# Shaping a nanobody against glucose-inhibited division protein B

On glucose-inhibited division protein B, our nanobody covers a patch of helices and loops. An aromatic pair, phenylalanine and tryptophan, adjoins a largely nonpolar stretch, while a loop near the N-terminus adds polar and charged groups. All structures and outcomes here are a model's predictions, and none has been measured.

The target: MLEDSLRGVEIVSRFEGAIVDVGSGAGVPGIPLAVSLPERDVTLLEANGRKCDFLREWAPPNARVVRGRAEEQETEAFGVAVAKALAPPPVAAEWCLPLVRPGGAVVLWIGETADVERVARVAEQVGGELSDEHEGLLVLRKVRHTPAGFPRRTGVARKRPLR

The starting binder: QVQLVESGGGLVQAGGSLRLSCAASRRSDNILFMAWFRQAPGKEREFVAKIVPKGGWTTYGDSVKGRFTISRDNAEYLVYLQMDSLKPEDTAVYYCAALELIRVGGTDELPEYWGQGTQVTVSS

Co-folded model of the target and the binder:
């Protein structure tokens, strides 16, 4: 039993509601999560059409593929957002937090060099706060509604990252 | 590095039945799906059926619903495709495939594995 993607199952299970895997790519962690949590609805959000074709081929029954970008999705529609290798962690935090309603969470898979203090500062600007860091996972609780001005227009988070 | 070996293909008359088997070279609790695909000459590869071993969920292509059944041997890494009410248009090479969750260099990946295929020919 392993692994990076499944490490978050316990954490994700503590928060109710639908799960969105932002920038799902090859389906990690979204597909393993959907298989491990058969009672949860999972959205595999991915902008690239060929990656979406792969995701649709392999998605379990409780997962649906949405072709699109995070900035363009309905705000606060999810209980949990997850992301791995989506972008530098501060950018991922800005993309994910507007998707989650207060009381929910964002779970980020991060590398050893991630600037966790910057992620915490960005989360505070976008309605969240850092609540846990454990073995390459950051948990950001959504504690306030998404502030006015977020999500910023498509592409802005990456071009002009929050500090 | 899972090798998949199909067996059970052959010639059968329309209306008949055939059972395909797929064996994985090793047991893995991290195989998330096993599936069957088929490809007839001059056509694109078509999804037939898939099963999630850990829950038993199955999904079928529209052209085979109600006629084909995917199942798994509880003892292990064997997956079957029971094909009933066969039609000439079911003639194809049938491929077994799997999606496994593995860890490479500290990161998870979902590689696909494919068998070599087994021929099914349905005569009228």
């Amino acid at each position: 039993m392993l692994e990076d993607s499944l490490r978050g199952v316990e954490i994700v299970s503590r928060f109710e509601g639908a799960i969105v895997d932002v920038g799902s790519g090859a389906g990690v962690p979204g597909i393993p999560l959907a298989v491990s949590l058969p009672e949860r609805d999972v959205t595999l959000l991915e902008a690239n059409g060929r990656k979406c074709d792969f995701l649709r081929e392999w998605a379990p029954p409780n997962a649906r593929v949405v072709r699109g970008r995070a900035e363009e999705q309905e705000t606060e529609a999810f209980g949990v957002a997850v992301a791995k290798a989506l972008a530098p962690p501060p950018v991922a935090a800005e993309w994910c937090l507007p998707l989650v309603r207060p009381g929910g969470a964002v779970v980020l898979w991060i590398g050893e060099t991630a600037d966790v203090e910057r992620v915490a500062r960005v989360a505070e600007q976008v309605g969240g706060e850092l609540s846990d860091e454990h073995e390459g996972l950051l948990v950001l609780r959504k504690v306030r509604h998404t502030p006015a001005g977020f999500p910023r227009r498509t592409g802005v988070a990456r071009k002009r990252p929050l500090r | 590095q899972v090798q998949l070996v199909e067996s059970g293909g052959g010639l059968v008359q329309a209306g008949g039945s055939l059972r395909l088997s797929c064996a994985a070279s090793r047991r893995s609790d991290n195989i998330l799906f096993m599936a069957w695909f088929r490809q007839a000459p001059g056509k694109e590869r078509e999804f037939v059926a898939k099963i999630v071993p850990k829950g038993g969920w199955t999904t079928y292509g529209d052209s085979v619903k109600g006629r084909f059944t995917i199942s798994r041997d509880n003892a292990e890494y064997l997956v079957y495709l029971q094909m009933d009410s066969l039609k000439p248009e079911d003639t194809a090479v049938y491929y077994c495939a799997a999606l496994e969750l593995i860890r490479v260099g500290g990161t998870d990946e979902l590689p696909e594995y494919w068998g070599q295929g087994t021929q099914v020919t349905v005569s009228s």

Numbering runs sequentially along each chain. At the outset, binder Phe33, Ala35, Ala97 and Leu99 gather around target Trp58, and binder Leu110 lies against target Gly27, Val28, Ile31 and Pro32. Each step mutates the baseline, the best design so far.

## Step 1: K54F

True or false: K54F would boost the binder's affinity.

Result: False; predicted affinity drops sharply, and the baseline stays. Binder Lys54, in CDR2, has no steady target contact, yet phenylalanine here leaves no reliable pose. The contacts don't explain why.

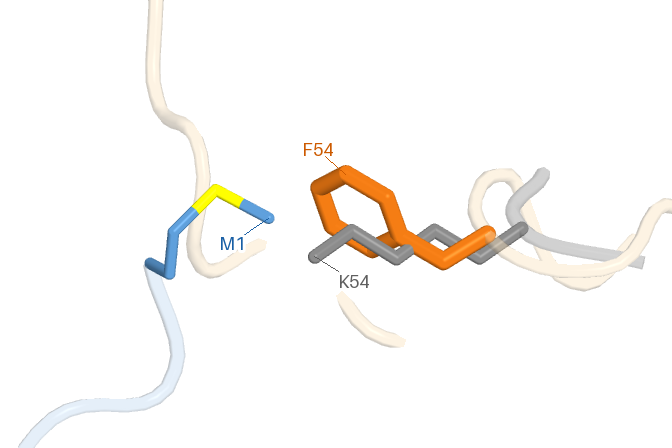
K54F with target Met1, showing the old side chain in gray, the new in orange and the target in blue. Only one of the repeated predictions is pictured each time, with dashes for its possible hydrogen bonds; the text follows the consensus of the predictions, so the two can differ.

## Step 2: F33P/G56D/W57R/D108T

Is F33P/G56D/W57R/D108T likely to harm binding?

Result: Yes, it is predicted to be very harmful, and is dropped. Binder Phe33 and Trp57 normally cover target Trp58 through Asn62, Asp108 hydrogen-bonds to target Ser5, and Gly56 has no steady partner. The variant cannot be placed confidently. Proline may distort CDR1, but no single mutation can be blamed.

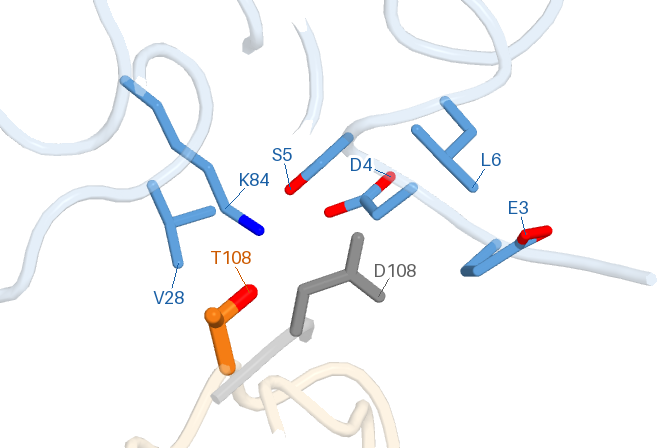
D108T overlaid on the earlier pose, with target Asp4, Ser5 and Val28.

## Step 3: L110F

Does L110F strengthen the binder's hold?

Result: No, modelled binding gets much weaker, so leucine stays. Binder Leu110, in CDR3, fits the nonpolar stretch around target Val28 and Ile31. Phenylalanine gives no dependable pose, perhaps because this version of the binder cannot accommodate the ring.

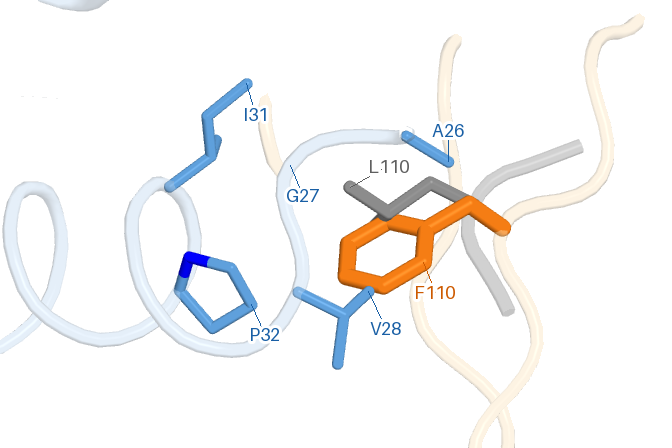
L110F overlaid on the earlier pose, with target Val28, Ile31 and Pro32.

## Step 4: A35G/T59R

Weaker or stronger: the binder with A35G/T59R?

Result: Much weaker, by prediction, and neither mutation is kept. Binder Ala35 rests on target Trp58, while Thr59 grazes target Pro61. With both changed, the pose becomes uncertain. Losing alanine's methyl group or adding a bulky charge to CDR2 could be responsible.

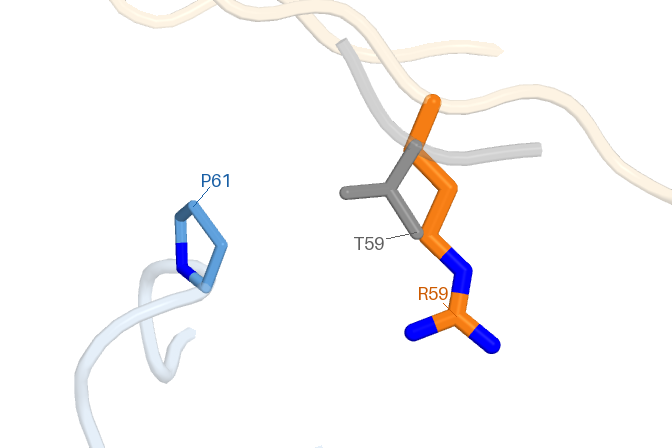
T59R with target Pro61.

## Step 5: G106N

What would you expect from G106N?

Result: Expect far weaker binding; the baseline stands. Binder Gly106 makes no lasting target contact, yet the variant has no convincing pose. Glycine may permit a CDR3 backbone shape that asparagine disfavors.

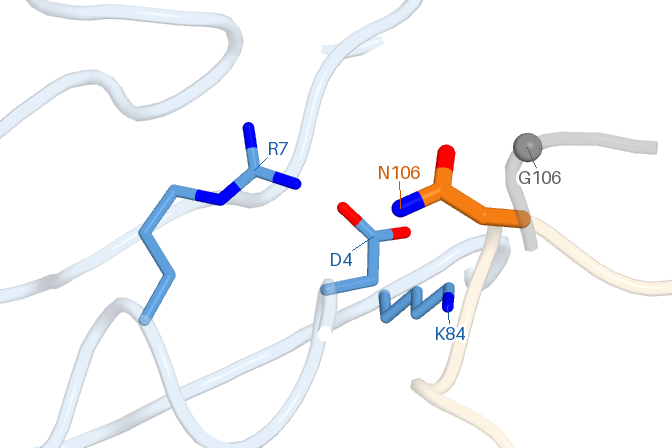
G106N overlaid on the earlier pose, with target Asp4, Arg7 and Lys84.

## Step 6: L99W/D108L

If you tried L99W/D108L, what would you anticipate?

Result: A predicted decline, so the pair is dropped. Binder Trp99 keeps leucine's contact with target Trp58 but loses Phe54. Binder Leu108 gives up aspartate's hydrogen bonds to target Ser5 and settles against Ile31, Phe54 and Trp58. The pose shifts, costing binder Phe33, Ala35 and Phe37 contacts that the new packing apparently cannot replace.

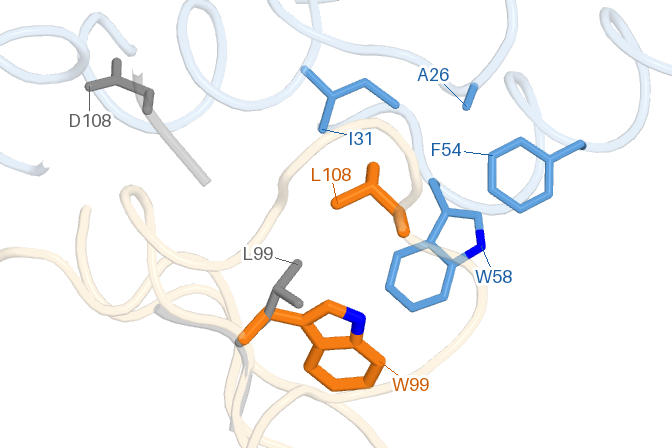
L99W/D108L with target Ile31, Phe54 and Trp58, the old binder overlaid on the new pose.

## Step 7: W57Q/D108E

True or false: W57Q/D108E would raise affinity.

Result: False; predicted affinity stays about level, and the baseline remains. Binder Glu108 preserves the hydrogen bonds to target Ser5 and adds a salt bridge to Lys84. Binder Gln57, however, only brushes target Pro38 and Pro61, where tryptophan packs. Gain and loss may cancel.

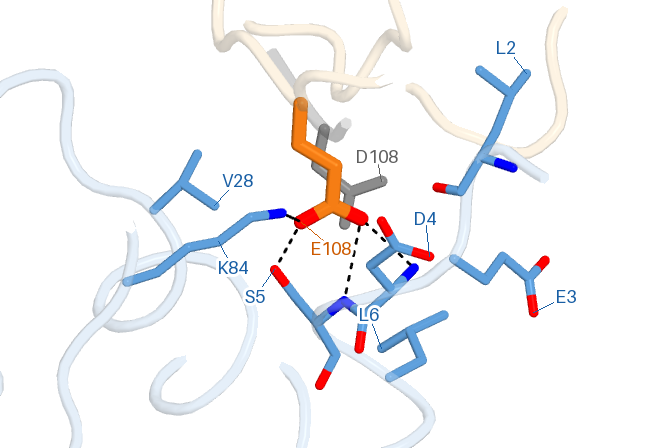
D108E with target Asp4, Ser5 and Lys84.

## Step 8: F33I/D108E

Is F33I/D108E likely to hurt binding?

Result: No, the predicted benefit is large, and this becomes the baseline. Binder Ile33 keeps target Trp58 from phenylalanine's broader footprint. Binder Glu108 retains the bonds to target Ser5, touches Leu2 and forms a backbone hydrogen bond with Lys84. Binder Phe37 also gains target Trp58. Neither mutation is tested alone, so the credit belongs to the pair.

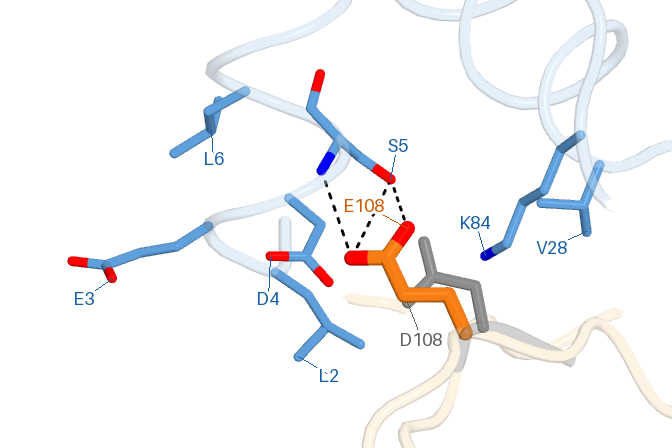
D108E with target Leu2, Ser5 and Lys84.

## Step 9: L32F/L101S/I102R/L110N

Does L32F/L101S/I102R/L110N tighten the binder's grip?

Result: No, computed binding weakens greatly, and the set is discarded. Binder Leu32 and Leu101 meet target Pro32, Leu110 covers target Val28 and Ile31, and Ile102 skims target Leu2. The variant lacks a trustworthy pose, plausibly because three hydrophobic CDR3 residues turn polar.

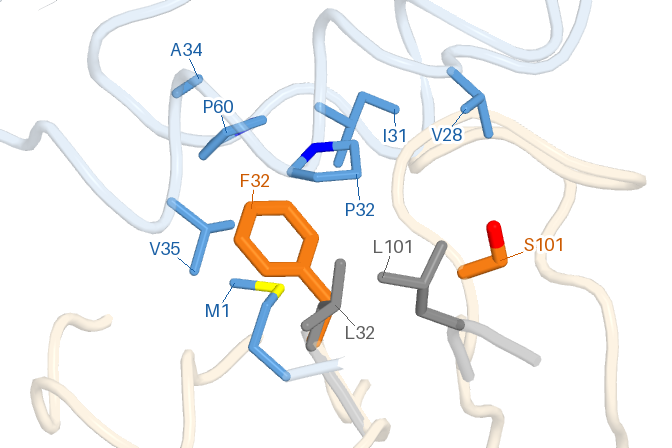
L32F/L101S overlaid on the earlier pose, with target Val28, Pro32 and Val35.

## Step 10: L110E/E112L

Weaker or stronger: the binder with L110E/E112L?

Result: Far weaker in the model, so the baseline holds. Binder Glu110 loses leucine's contacts with target Val28 and Ile31, a likely poor setting for a charge. Binder Leu112 lies against target Phe54 and Trp58 but cannot make glutamate's hydrogen bond to the tryptophan.

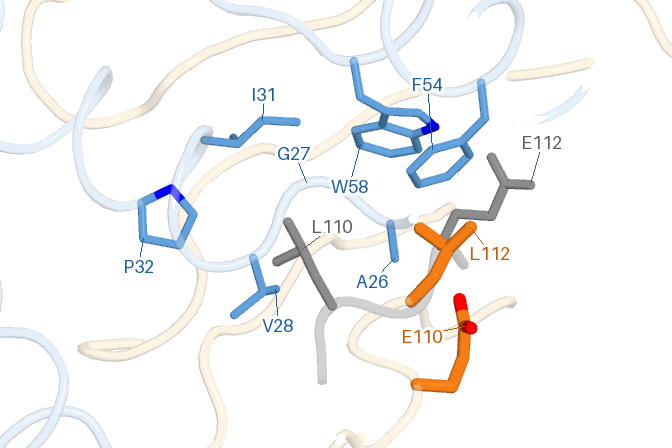
L110E/E112L with target Val28, Ile31, Phe54 and Trp58.

## Step 11: A97W

What would you expect if A97W were applied?

Result: Expect much weaker binding; alanine stays. Binder Ala97, at the base of CDR3, already touches target Trp58. There is probably no room for a large ring, and no credible pose emerges.

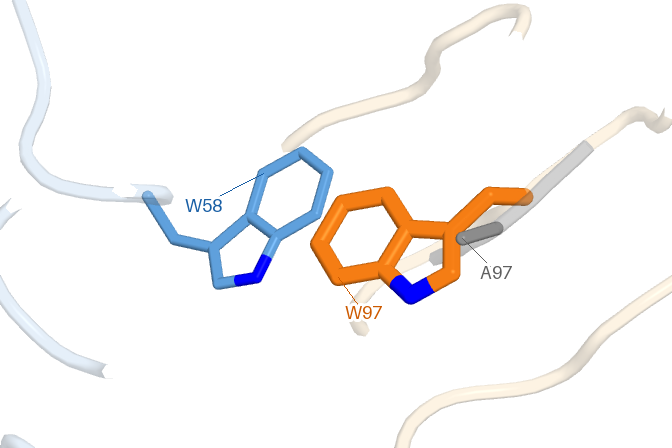
A97W with target Trp58.

## Step 12: L32P/T59L/L99G/L101M

What outcome would you anticipate from L32P/T59L/L99G/L101M?

Result: A steep predicted decline, and nothing carries forward. Glycine removes binder Leu99's side chain from target Phe54 and Trp58. Binder Leu32 and Leu101, both on target Pro32, change too, as does the peripheral Thr59. Lost packing or a proline-constrained CDR1 could explain the unresolved pose.

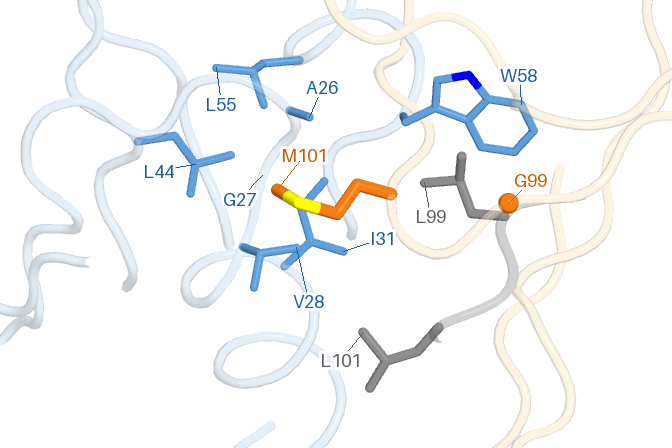
L99G/L101M overlaid on the earlier pose, with target Val28, Ile31 and Trp58.

## Step 13: L32V/A98Y/I102K/L110W

True or false: L32V/A98Y/I102K/L110W would improve affinity.

Result: False; predicted affinity falls a long way, leaving the baseline unchanged. Binder Trp110 spreads across target Ala26, Ile31, Pro32 and Phe54. But binder Val32 loses target Pro32, Tyr98 and Lys102 offer little contact, and Thr107 and Glu108 lose their hydrogen bonds to target Lys84. Broader packing at one position seems unable to offset those losses.

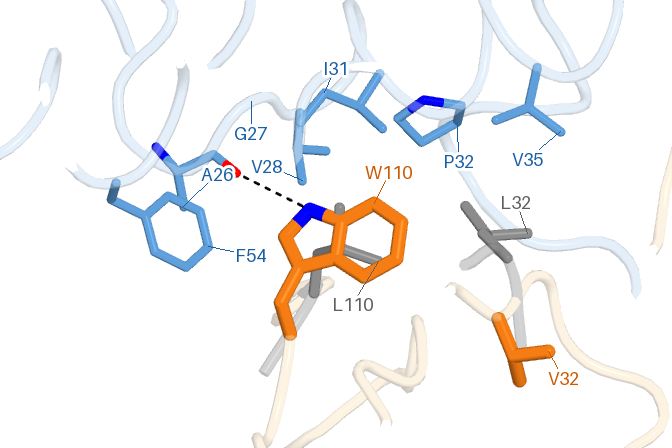
L32V/L110W with target Ala26, Ile31, Pro32 and Phe54.

## Step 14: N30H/E108W

Is N30H/E108W likely to be harmful?

Result: No, it is predicted to be about neutral, and is not adopted. Binder His30 trades asparagine's hydrogen bonds to target Met1 and Leu2 for one to Ser5. Binder Trp108 keeps backbone hydrogen bonds with target Ser5 and Lys84, which may explain why such a different side chain is tolerated.

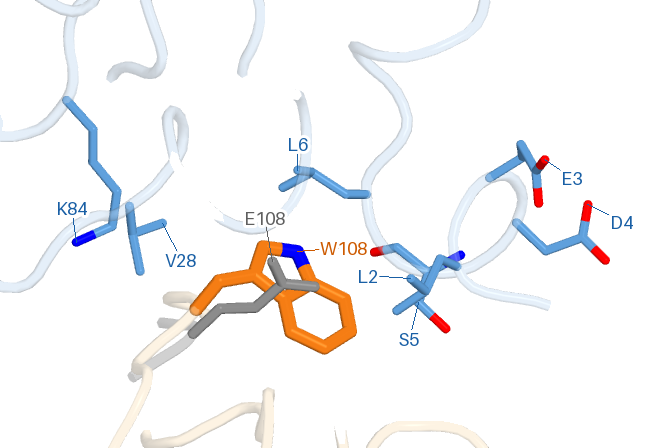
E108W with target Ser5, Leu6 and Lys84.

## Step 15: L99Y

Does L99Y strengthen the hold on the target?

Result: No, predicted binding is far weaker, and leucine remains. Binder Leu99 nestles against target Phe54 and Trp58, whereas tyrosine yields no reliable placement. Together with step 6, this suggests that large aromatics fit poorly here.

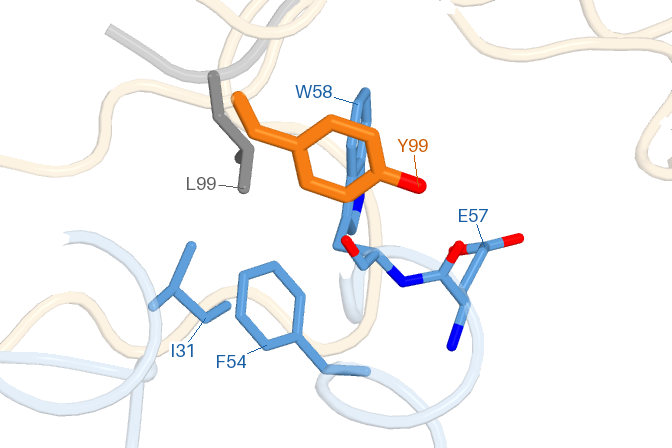
L99Y overlaid on the earlier pose, with target Phe54 and Trp58.

## Step 16: W57R

Weaker or stronger: the binder with W57R?

Result: Stronger, by prediction, and W57R joins the baseline. In CDR2, binder Arg57 preserves tryptophan's packing against target Pro38 and Pro61 and adds a hydrogen bond to Asn62. A long stem with a polar tip seems to suit this mixed surface. Its presence in the step 2 variant shows how a group can hide a useful mutation.

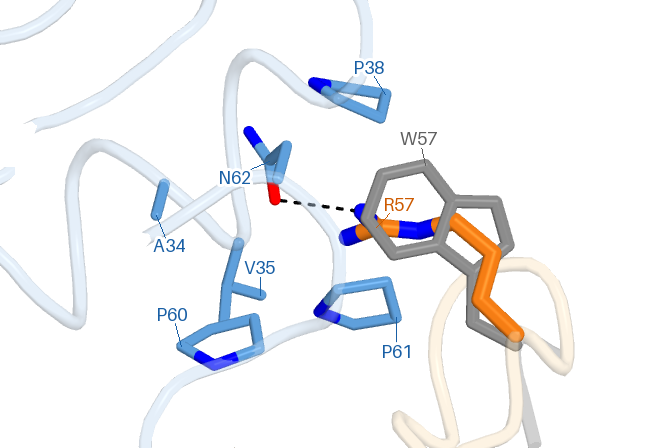
W57R with target Pro38, Pro61 and Asn62.

## Step 17: K54R/R103I/L110F/P111A

What would you expect from K54R/R103I/L110F/P111A?

Result: Expect stronger binding, probably; all four enter the baseline. Binder Arg54 contacts target Val35 more fully than lysine and takes over the salt bridge to target Asp4 from binder Arg103. Binder Ile103 only grazes target Ser5, and Ala111 has no steady contact.

Binder Phe110 extends leucine's footprint to target Ala26, Gly27 and Pro32. L110F alone fares badly in step 3, so its effect appears to depend on the surrounding sequence, and no one mutation can claim this gain.

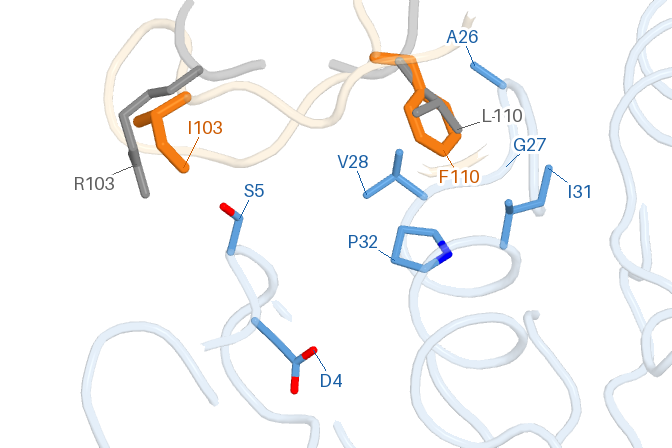
R103I/L110F with target Asp4, Ser5, Val28 and Ile31.

## Step 18: R54Y

If you tried R54Y, what would you anticipate?

Result: A decline in predicted binding, so arginine stays. Binder Tyr54 loses both the salt bridge to target Asp4 and the packing against Val35, suggesting that arginine's charge and reach matter here.

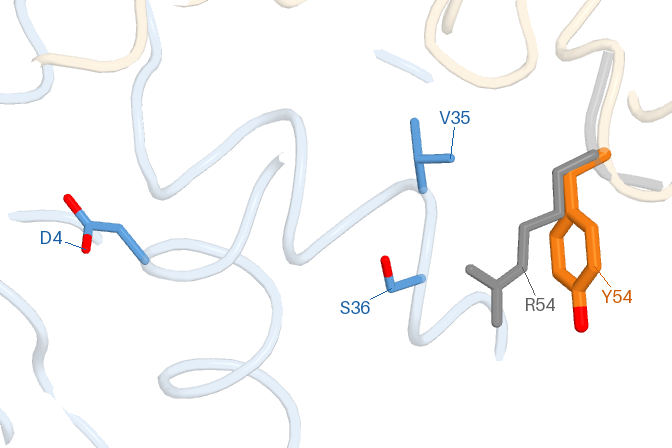
R54Y with target Asp4, Val35 and Ser36.

## The final design

The best design comes from step 17. It carries F33I/K54R/W57R/R103I/D108E/L110F/P111A, has a confidently modelled interface and is predicted to bind far better than the start.

Its sequence: QVQLVESGGGLVQAGGSLRLSCAASRRSDNILIMAWFRQAPGKEREFVAKIVPRGGRTTYGDSVKGRFTISRDNAEYLVYLQMDSLKPEDTAVYYCAALELIIVGGTEEFAEYWGQGTQVTVSS

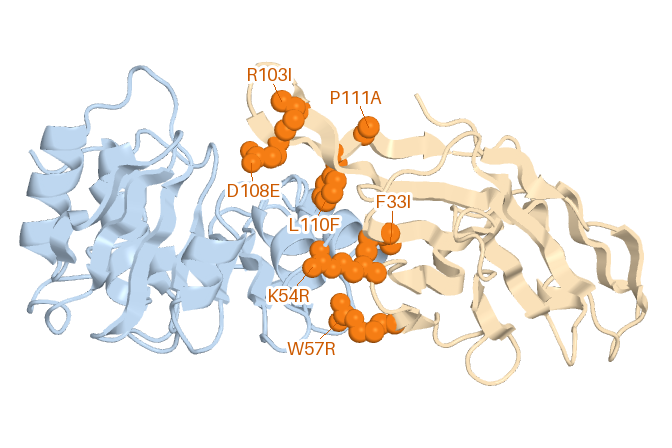
The final complex, with the target pale blue, the binder pale orange and side chains that differ from the start as orange spheres.

## What this target wants

The predictions favor modestly sized nonpolar side chains around target Trp58: binder Ile33, Ala35, Ala97 and Leu99, backed by framework Phe37. They also favor hydrophobic cover for target Ala26 through Pro32, supplied by binder Leu32, Leu101 and either leucine or, in a compatible sequence, phenylalanine at 110.

Around that core, the model prefers long polar side chains. Binder Arg54 pairs with target Asp4, Arg57 bonds to target Asn62, Arg45 pairs with target Glu57, and Lys50 holds the nearby target backbone. In the final complex, binder Thr107 and Glu108 engage target Arg7 and Lys84, although position 108 appears to tolerate some variety.

The predictions argue against large aromatics at binder positions 54, 97 and 99, and against asparagine in place of Gly106. Polar residues at 110 and prolines at 32 or 33 also look risky, though that evidence comes only from combined mutations.